Designing a nanobody against a Dabb family protein

The target is a Dabb family protein from the PVC group of bacteria. The site is a mostly helical stretch from H69 to W88, together with Q18.

Target sequence: MLVHTVYFWLKSDLTAAQREAFAAALASLRGIPMEAFYTGRPAALPARPVVDATFDHAITCVFADIAAHNVYQTHPLHLAFLAQCKTWWTRVQIYDAN

Starting nanobody: QVQLVESGGRLVQTGGSLRLSCAASGDTSRVPVRGWFRQAPGKEREFVAAILLRGRGRYYADSVAGRFTISRDNAKNTVALQMNSLKPEDTAIYYCAAFARAYGYDFAAYWGQGTQVTVSS

A model of the two together, with the target as the first chain:
């Protein structure tokens, strides 16, 4: 299994409408074939020095293998998300593990 | 590079139908995905539909599934959006787009100027 995890930091001046649209577009990625998909925002847990809660949104995608991950990267729904949202973030951080 | 021109937007009544068209020109060989997005008054641009120019892939937003149909004519380098059972909430500027990952896995997208669709009650 390949676990693909992405953290997004959004521009600070986005409107409420833009933030809502980002969340909806991010959630739409669940329509792409994969083993598991999760999305969320920083959890309301007690602060700890080792916990980075500075991101705005996260996704976790589980793929059967690297080939399935590559299909996701070129999938029309993923590209539509990029077309809509890419200019709304200042930073993205990706972790890929298998 | 790629130019896209939408046509067919107009005023229609609730329950009506409308067909939008998008003509592509230029070097389209590296942008195998076509899509429609729309922007309603006071809202952000949202995904409507996408089609692969090769193969069988067609994709729709939940809000339009079962009512809208995307199609292509590769000989004319056009894509179309057939919109049925139109509702006032379908009122928007509709944009054609062409997109793919570029060399080096960078994202590329091209946009038309948009065509206005208005659905009256």
């Amino acid at each position: 299994m390949l676990v693909h995890t992405v953290y997004f930091w959004l521009k600070s001046d986005l409107t409420a409408a833009q933030r809502e649209a980002f969340a909806a577009a991010l959630a739409s990625l669940r329509g792409i074939p994969m083993e598991a998909f999760y999305t969320g925002r920083p959890a309301a847990l007690p602060a700890r020095p080792v916990v980075d809660a500075t991101f705005d949104h996260a996704i976790t995608c589980v793929f059967a293998d690297i080939a399935a991950h590559n299909v996701y990267q070129t999938h029309p729904l993923h590209l539509a998300f990029l077309a809509q949202c890419k200019t709304w973030w200042t930073r993205v951080q990706i972790y890929d593990a298998n | 590079q790629v130019q896209l021109v939408e046509s067919g937007g107009r005023l229609v009544q609730t329950g009506g139908s409308l067909r939008l068209s998008c003509a592509a020109s230029g070097d389209t060989s590296r942008v195998p995905v076509r899509g429609w997005f729309r922007q309603a008054p006071g809202k952000e641009r949202e995904f409507v539909a996408a089609i692969l120019l090769r193969g069988r892939g067609r994709y729709y937003a939940d809000s339009v599934a079962g009512r809208f149909t995307i199609s292509r004519d590769n000989a004319k380098n056009t894509v179309a959006l057939q919109m049925n059972s139109l509702k006032p909430e379908d009122t928007a500027i509709y944009y054609c787009a062409a997109f793919a990952r570029a060399y080096g896995y960078d994202f590329a997208a091209y946009w038309g100027q948009g065509t206005q669709v208005t659905v009256s009650s």

All structures and binding effects here are computed, not measured. Residues are numbered sequentially along each chain, not by an antibody scheme. Each step alters the best design so far, initially the starting nanobody, and is compared with it. Substituted residues belong to the binder, and their contact partners to the target.

1. Problem: Y59 in CDR2 rests on target H75, P76 and L77, and F99 in CDR3 on L79 and A80. What does Y59->R + F99->E do?

Solution: Predicted affinity falls, and no reliable pose emerges. Charged side chains probably suit this largely nonpolar surface less well than rings.

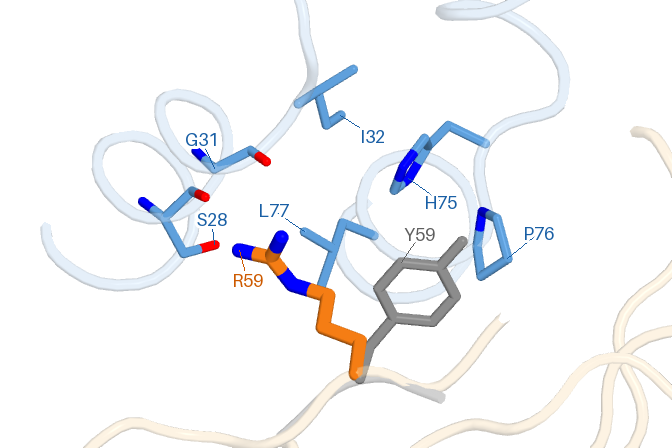
Y59->R, overlaid on the earlier pose near H75, P76 and L77, with the old side chain gray, the new one orange and target residues blue. Here and below, any dashes link polar atoms that lie close in one sampled model; the description keeps to bonds found in a majority of the models.

2. Problem: Consider Y59->E + A100->G + R101->I. Y59 covers H75 to L77, A100 grazes L79, and R101 hydrogen-bonds to Q73. What follows?

Solution: The calculation disfavors the set and leaves its placement uncertain. Lost ring packing, lost hydrogen bonds or a looser CDR3 could each contribute.

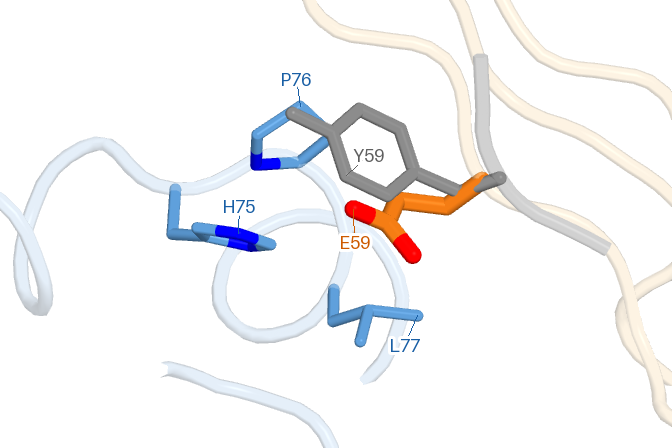
Y59->E beside target H75, P76 and L77.

3. Problem: L52 touches P76, R101 bonds to Q73, and F107 lies against L79, L82 and A83. How does L52->V + R101->S + F107->Y fare?

Solution: Predicted affinity drops, with no dependable pose. Valine and serine may be too short, and tyrosine brings a hydroxyl to a hydrophobic patch.

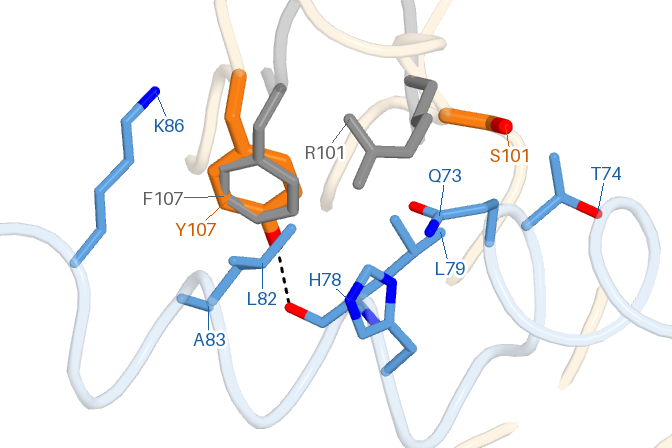
F107->Y and R101->S near target Q73, L79, L82 and A83.

4. Problem: Y59->L + F99->K replaces the rings on H75 to L77 and on L79 and A80. What is the effect?

Solution: The pair is disfavored, and its binding mode is unresolved. Leucine lacks a flat face, while lysine may bury a charge.

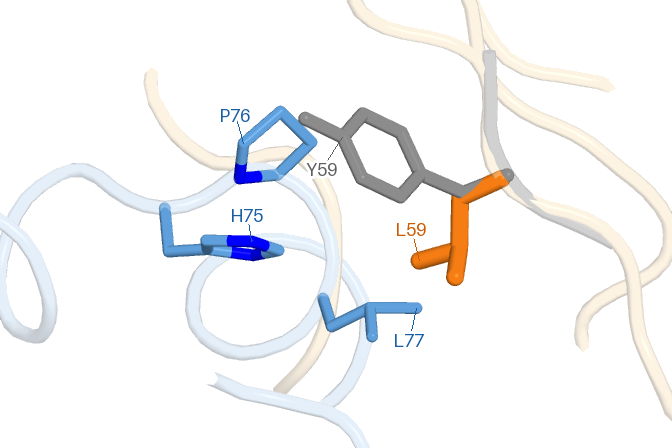
Y59->L, overlaid on the earlier pose at H75, P76 and L77.

5. Problem: F99 contacts L79 and A80, A100 brushes L79, and R101 bonds to Q73. What about F99->D + A100->D + R101->K?

Solution: Predicted affinity falls, without a trustworthy pose. Two carboxylates near L79 would plausibly be costly to strip of water.

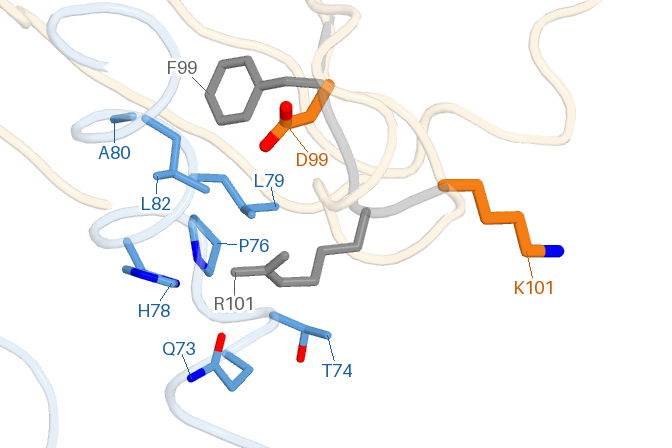
F99->D and R101->K, overlaid on the earlier pose near Q73, L79 and A80.

6. Problem: V33 in CDR1 and L52 both meet P76, which A50 only skims. How does V33->I + A50->Q + L52->F compare?

Solution: The calculation disfavors it and cannot place it confidently. Three larger side chains may crowd the proline.

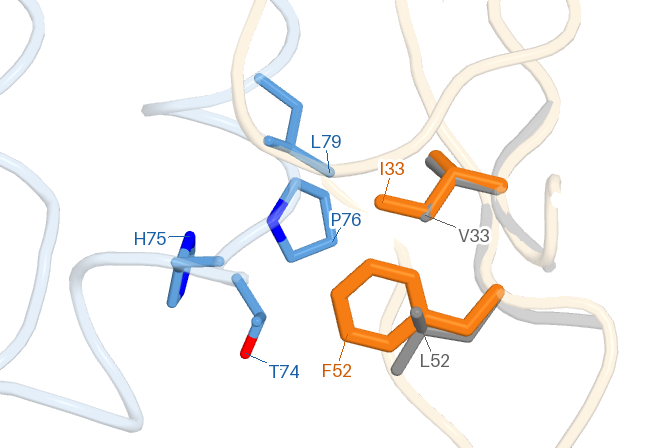
L52->F and V33->I, overlaid on the earlier pose near P76 and L79.

7. Problem: With Y59 on H75 to L77 and R101 bonded to Q73, what does Y59->M + R101->S give?

Solution: Predicted affinity is lower and the pose uncertain. Flexible methionine may replace a rigid ring poorly, or serine may miss Q73.

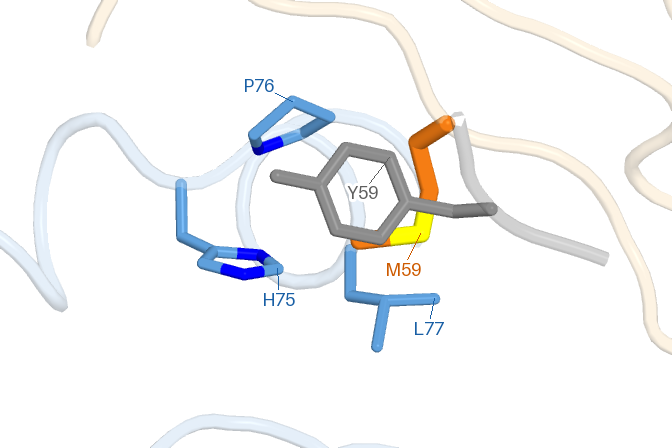
Y59->M beside target H75, P76 and L77.

8. Problem: Y59->L + R101->W alters the same contacts, with H75 to L77 and with Q73. What happens?

Solution: This too is disfavored, with no settled pose. Leucine at 59 has now appeared in two disfavored pairs, but never alone, so its share is unknown.

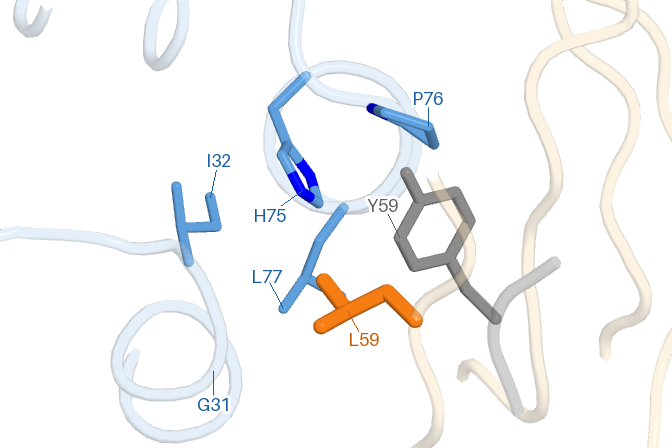
Y59->L near target I32, H75, P76 and L77.

9. Problem: V33 touches P76, Y59 spans H75 to L77, and R101 reaches Q73. Where does V33->Y + Y59->K + R101->Q lead?

Solution: Predicted affinity declines, and again no pose is reliable. Added bulk at P76 and a charge near L77 are possible causes. The starting nanobody remains the best design so far.

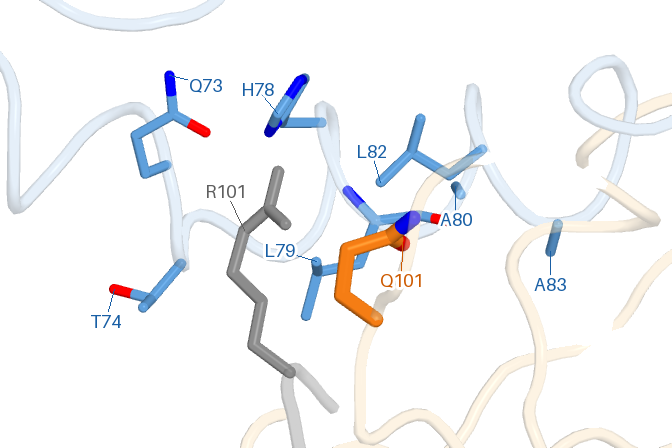
R101->Q, overlaid on the earlier pose near Q73, T74 and L79.

10. Problem: Neither Y103 nor A109 in CDR3 touches the target steadily. What does Y103->S + A109->E do?

Solution: Predicted affinity rises sharply, and both substitutions are kept. E109 packs against A83 and forms a salt bridge with K86, while S103 makes no steady contact. The binder also resettles: V33 gains L79, F99 shifts from A80 to A83, F47 takes over R45's backbone hydrogen bond to Q84, and R101 loses its bond to Q73's backbone. The charge pair is a likely contributor, though neither substitution is tested alone.

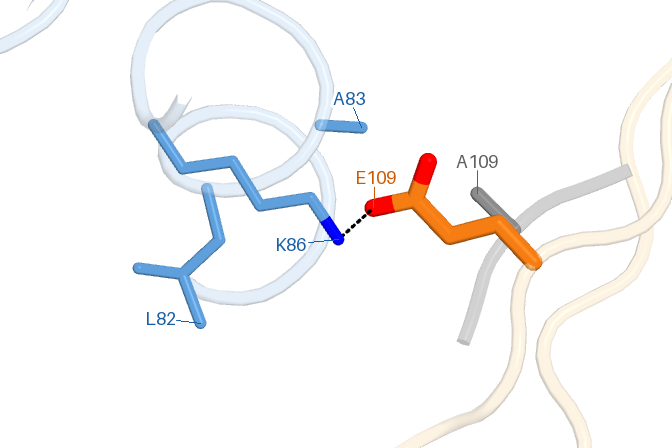
A109->E with target L82, A83 and K86.

11. Problem: Y59 covers H75 to L77, and Y105 now lies on H69, N70 and Q73, hydrogen-bonding to N70. How does Y59->W + Y105->S fare?

Solution: Predicted affinity falls steeply. W59 keeps the same partners, but S105 loses steady contact. Binder F107 trades T74 for L82 and A83, R101 bonds to Q73, V33 leaves L79, and E109 leaves A83. Losing the ring at 105 seems the likelier cause.

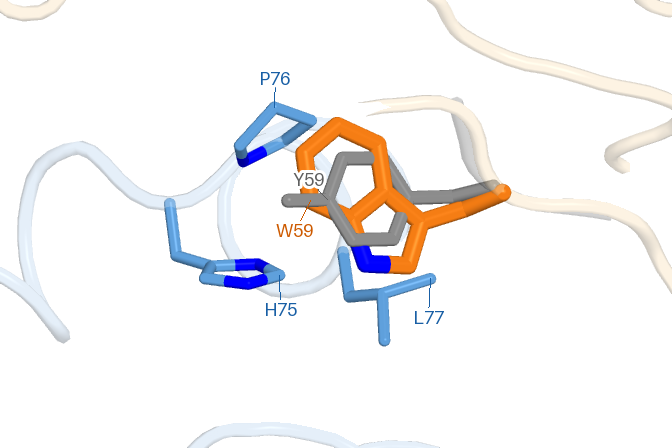
Y59->W beside target H75, P76 and L77.

12. Problem: Y105 bonds to N70, and E109 pairs with K86. What comes of Y105->T + E109->Y?

Solution: The calculation strongly disfavors the pair and finds no credible pose. Removing both a ring and a charge probably loosens CDR3's hold on both ends of this stretch.

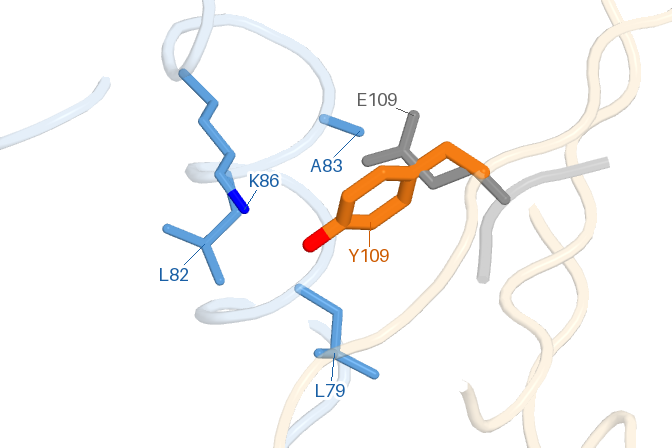
E109->Y near target L82, A83 and K86.

13. Problem: Y105 meets H69, N70 and Q73, and F107 now sits on T74 and L79. What about Y105->F + F107->W?

Solution: Predicted affinity falls. F105 touches N70, Q73 and T74 but loses H69 and the hydrogen bond, while W107 gains no partners. The missing hydroxyl may matter, as may tryptophan's bulk.

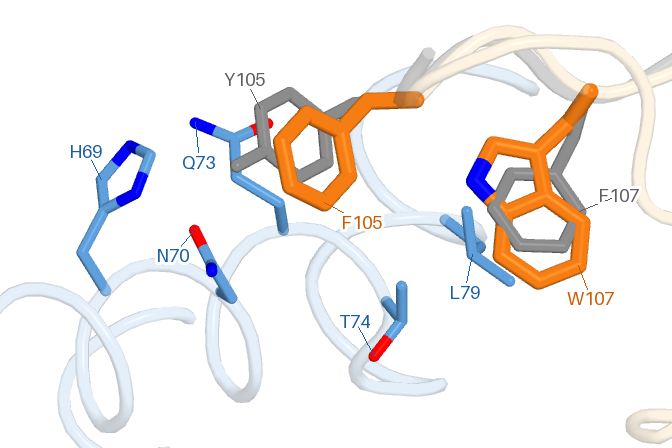
Y105->F and F107->W with target H69, N70, Q73, T74 and L79.

14. Problem: V33 rests on P76 and L79, Y59 on H75 to L77, and R101 now only grazes T74. What does V33->D + Y59->A + R101->L give?

Solution: It is heavily disfavored, with no clear pose. Aspartate at 33 and alanine at 59 probably undo the nonpolar packing around P76.

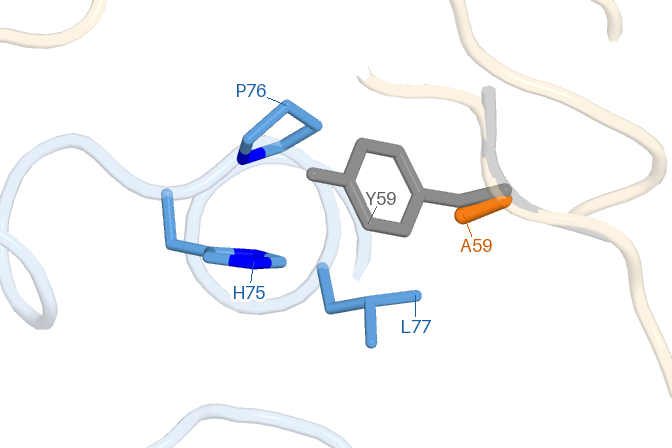
Y59->A, overlaid on the earlier pose at H75, P76 and L77.

15. Problem: L52 touches P76, while R34 and R56 have no steady partners. How does R34->M + L52->Y + R56->P compare?

Solution: Predicted affinity rises, and all three carry forward. Y52 stays on P76, M34 and P56 make no steady contact, and framework F37 gains Q84. Aromatic rings often stack well on proline, and P56 may stiffen CDR2, but the credit cannot be divided.

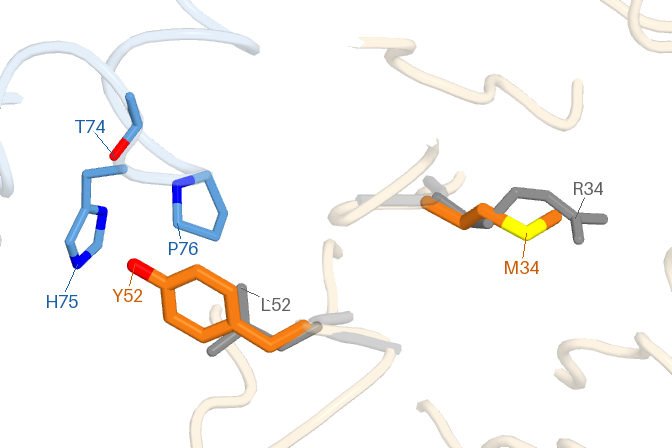
L52->Y and R34->M near target T74, H75 and P76.

16. Problem: Y59 now hydrogen-bonds to H75 as well as packing there, Y105 bonds to N70, and F107 lies on T74 and L79. What does Y59->D + Y105->F + F107->W do?

Solution: Predicted affinity plunges, and the pose is unresolved. Step 13's disfavored pair recurs, and losing the ring at 59 plausibly compounds it, although the parent design differs.

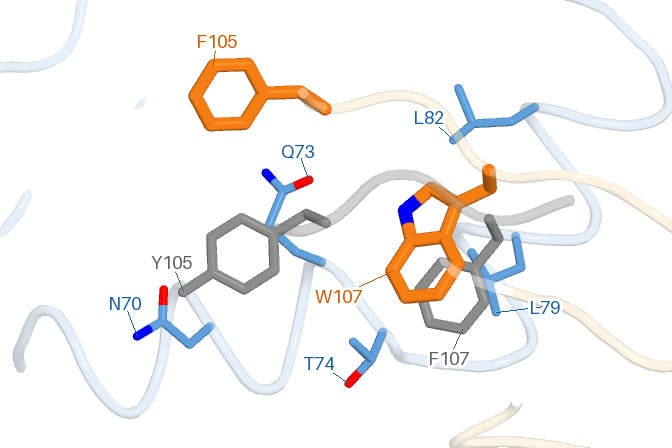
F107->W and Y105->F near target N70, Q73, T74 and L79.

17. Problem: Y105 contacts N70, Q73 and T74, and E109 contacts A83 and K86. What follows from Y105->W + E109->K?

Solution: The calculation disfavors it. Both new residues keep their packing, but the N70 hydrogen bond and K86 salt bridge vanish, and binder F37 leaves Q84. K109 may also repel target K86.

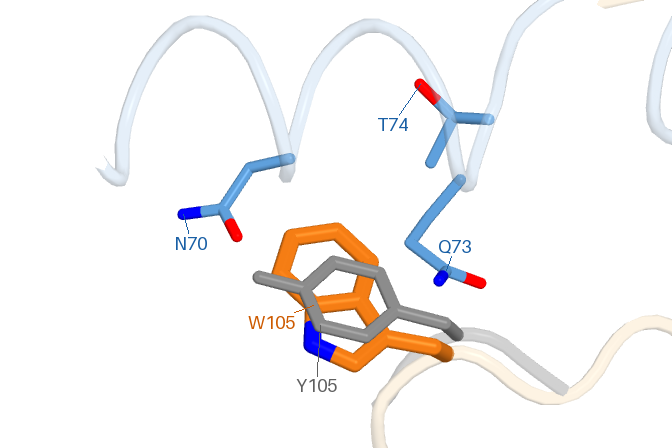
Y105->W with target N70, Q73 and T74.

18. Problem: Y59 bonds to H75 and covers P76 and L77, while E109 meets A83 and K86. How does Y59->V + E109->D fare?

Solution: Predicted affinity falls substantially. V59 keeps its neighbors without the hydrogen bond, and D109 keeps the salt bridge without touching A83. The framework shifts too: E44 loses its bond to Q18, and the Q84 bond returns from F47 to R45. Shorter side chains apparently fit less well, even with the charge preserved.

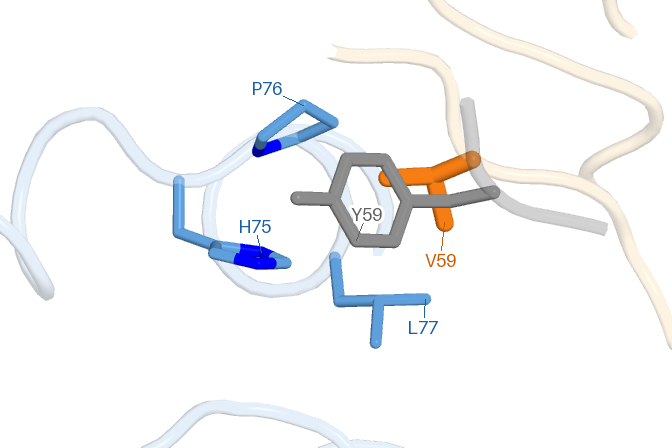
Y59->V beside target H75, P76 and L77.

19. Problem: G55 in CDR2 and A102 in CDR3 lack steady target contacts. What is the effect of G55->K + A102->R?

Solution: The calculation favors the pair, and it is retained. Neither new residue contacts the target steadily, though Y105 regains H69. The contacts do little to explain the gain.

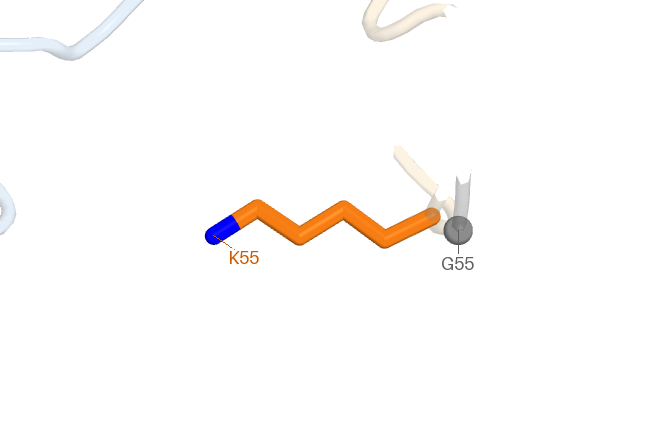
G55->K, with no target residue close enough to be drawn.

The best design overall combines steps 10, 15 and 19. Its predicted affinity is far above the starting nanobody's, and its modelled interface is confident.

Final nanobody: QVQLVESGGRLVQTGGSLRLSCAASGDTSRVPVMGWFRQAPGKEREFVAAIYLRKPGRYYADSVAGRFTISRDNAKNTVALQMNSLKPEDTAIYYCAAFARRSGYDFAEYWGQGTQVTVSS

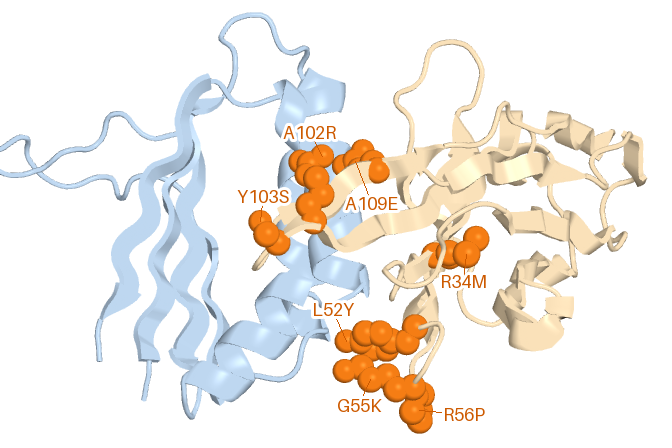
The final complex, with the target pale blue, the binder pale orange and side chains that differ from the start as orange spheres.

The predictions favor a binder that covers target P76, L77, L79, A80 and A83 with nonpolar and aromatic side chains: V33, Y52, F99, F107 and framework F37, F47 and W111. Around that core, they favor tyrosines at 59 and 105, which pack while hydrogen-bonding to H75 and N70, and glutamate at 109, which both touches A83 and pairs with K86. Framework E44 adds contacts with Q18 and W88.

They disfavor designs that put charges at 33, 59 or 99, replace either of those tyrosines, enlarge F107, or shorten or reverse the charged side chain at 109. Because substitutions always come in groups, these preferences for individual positions remain inferences.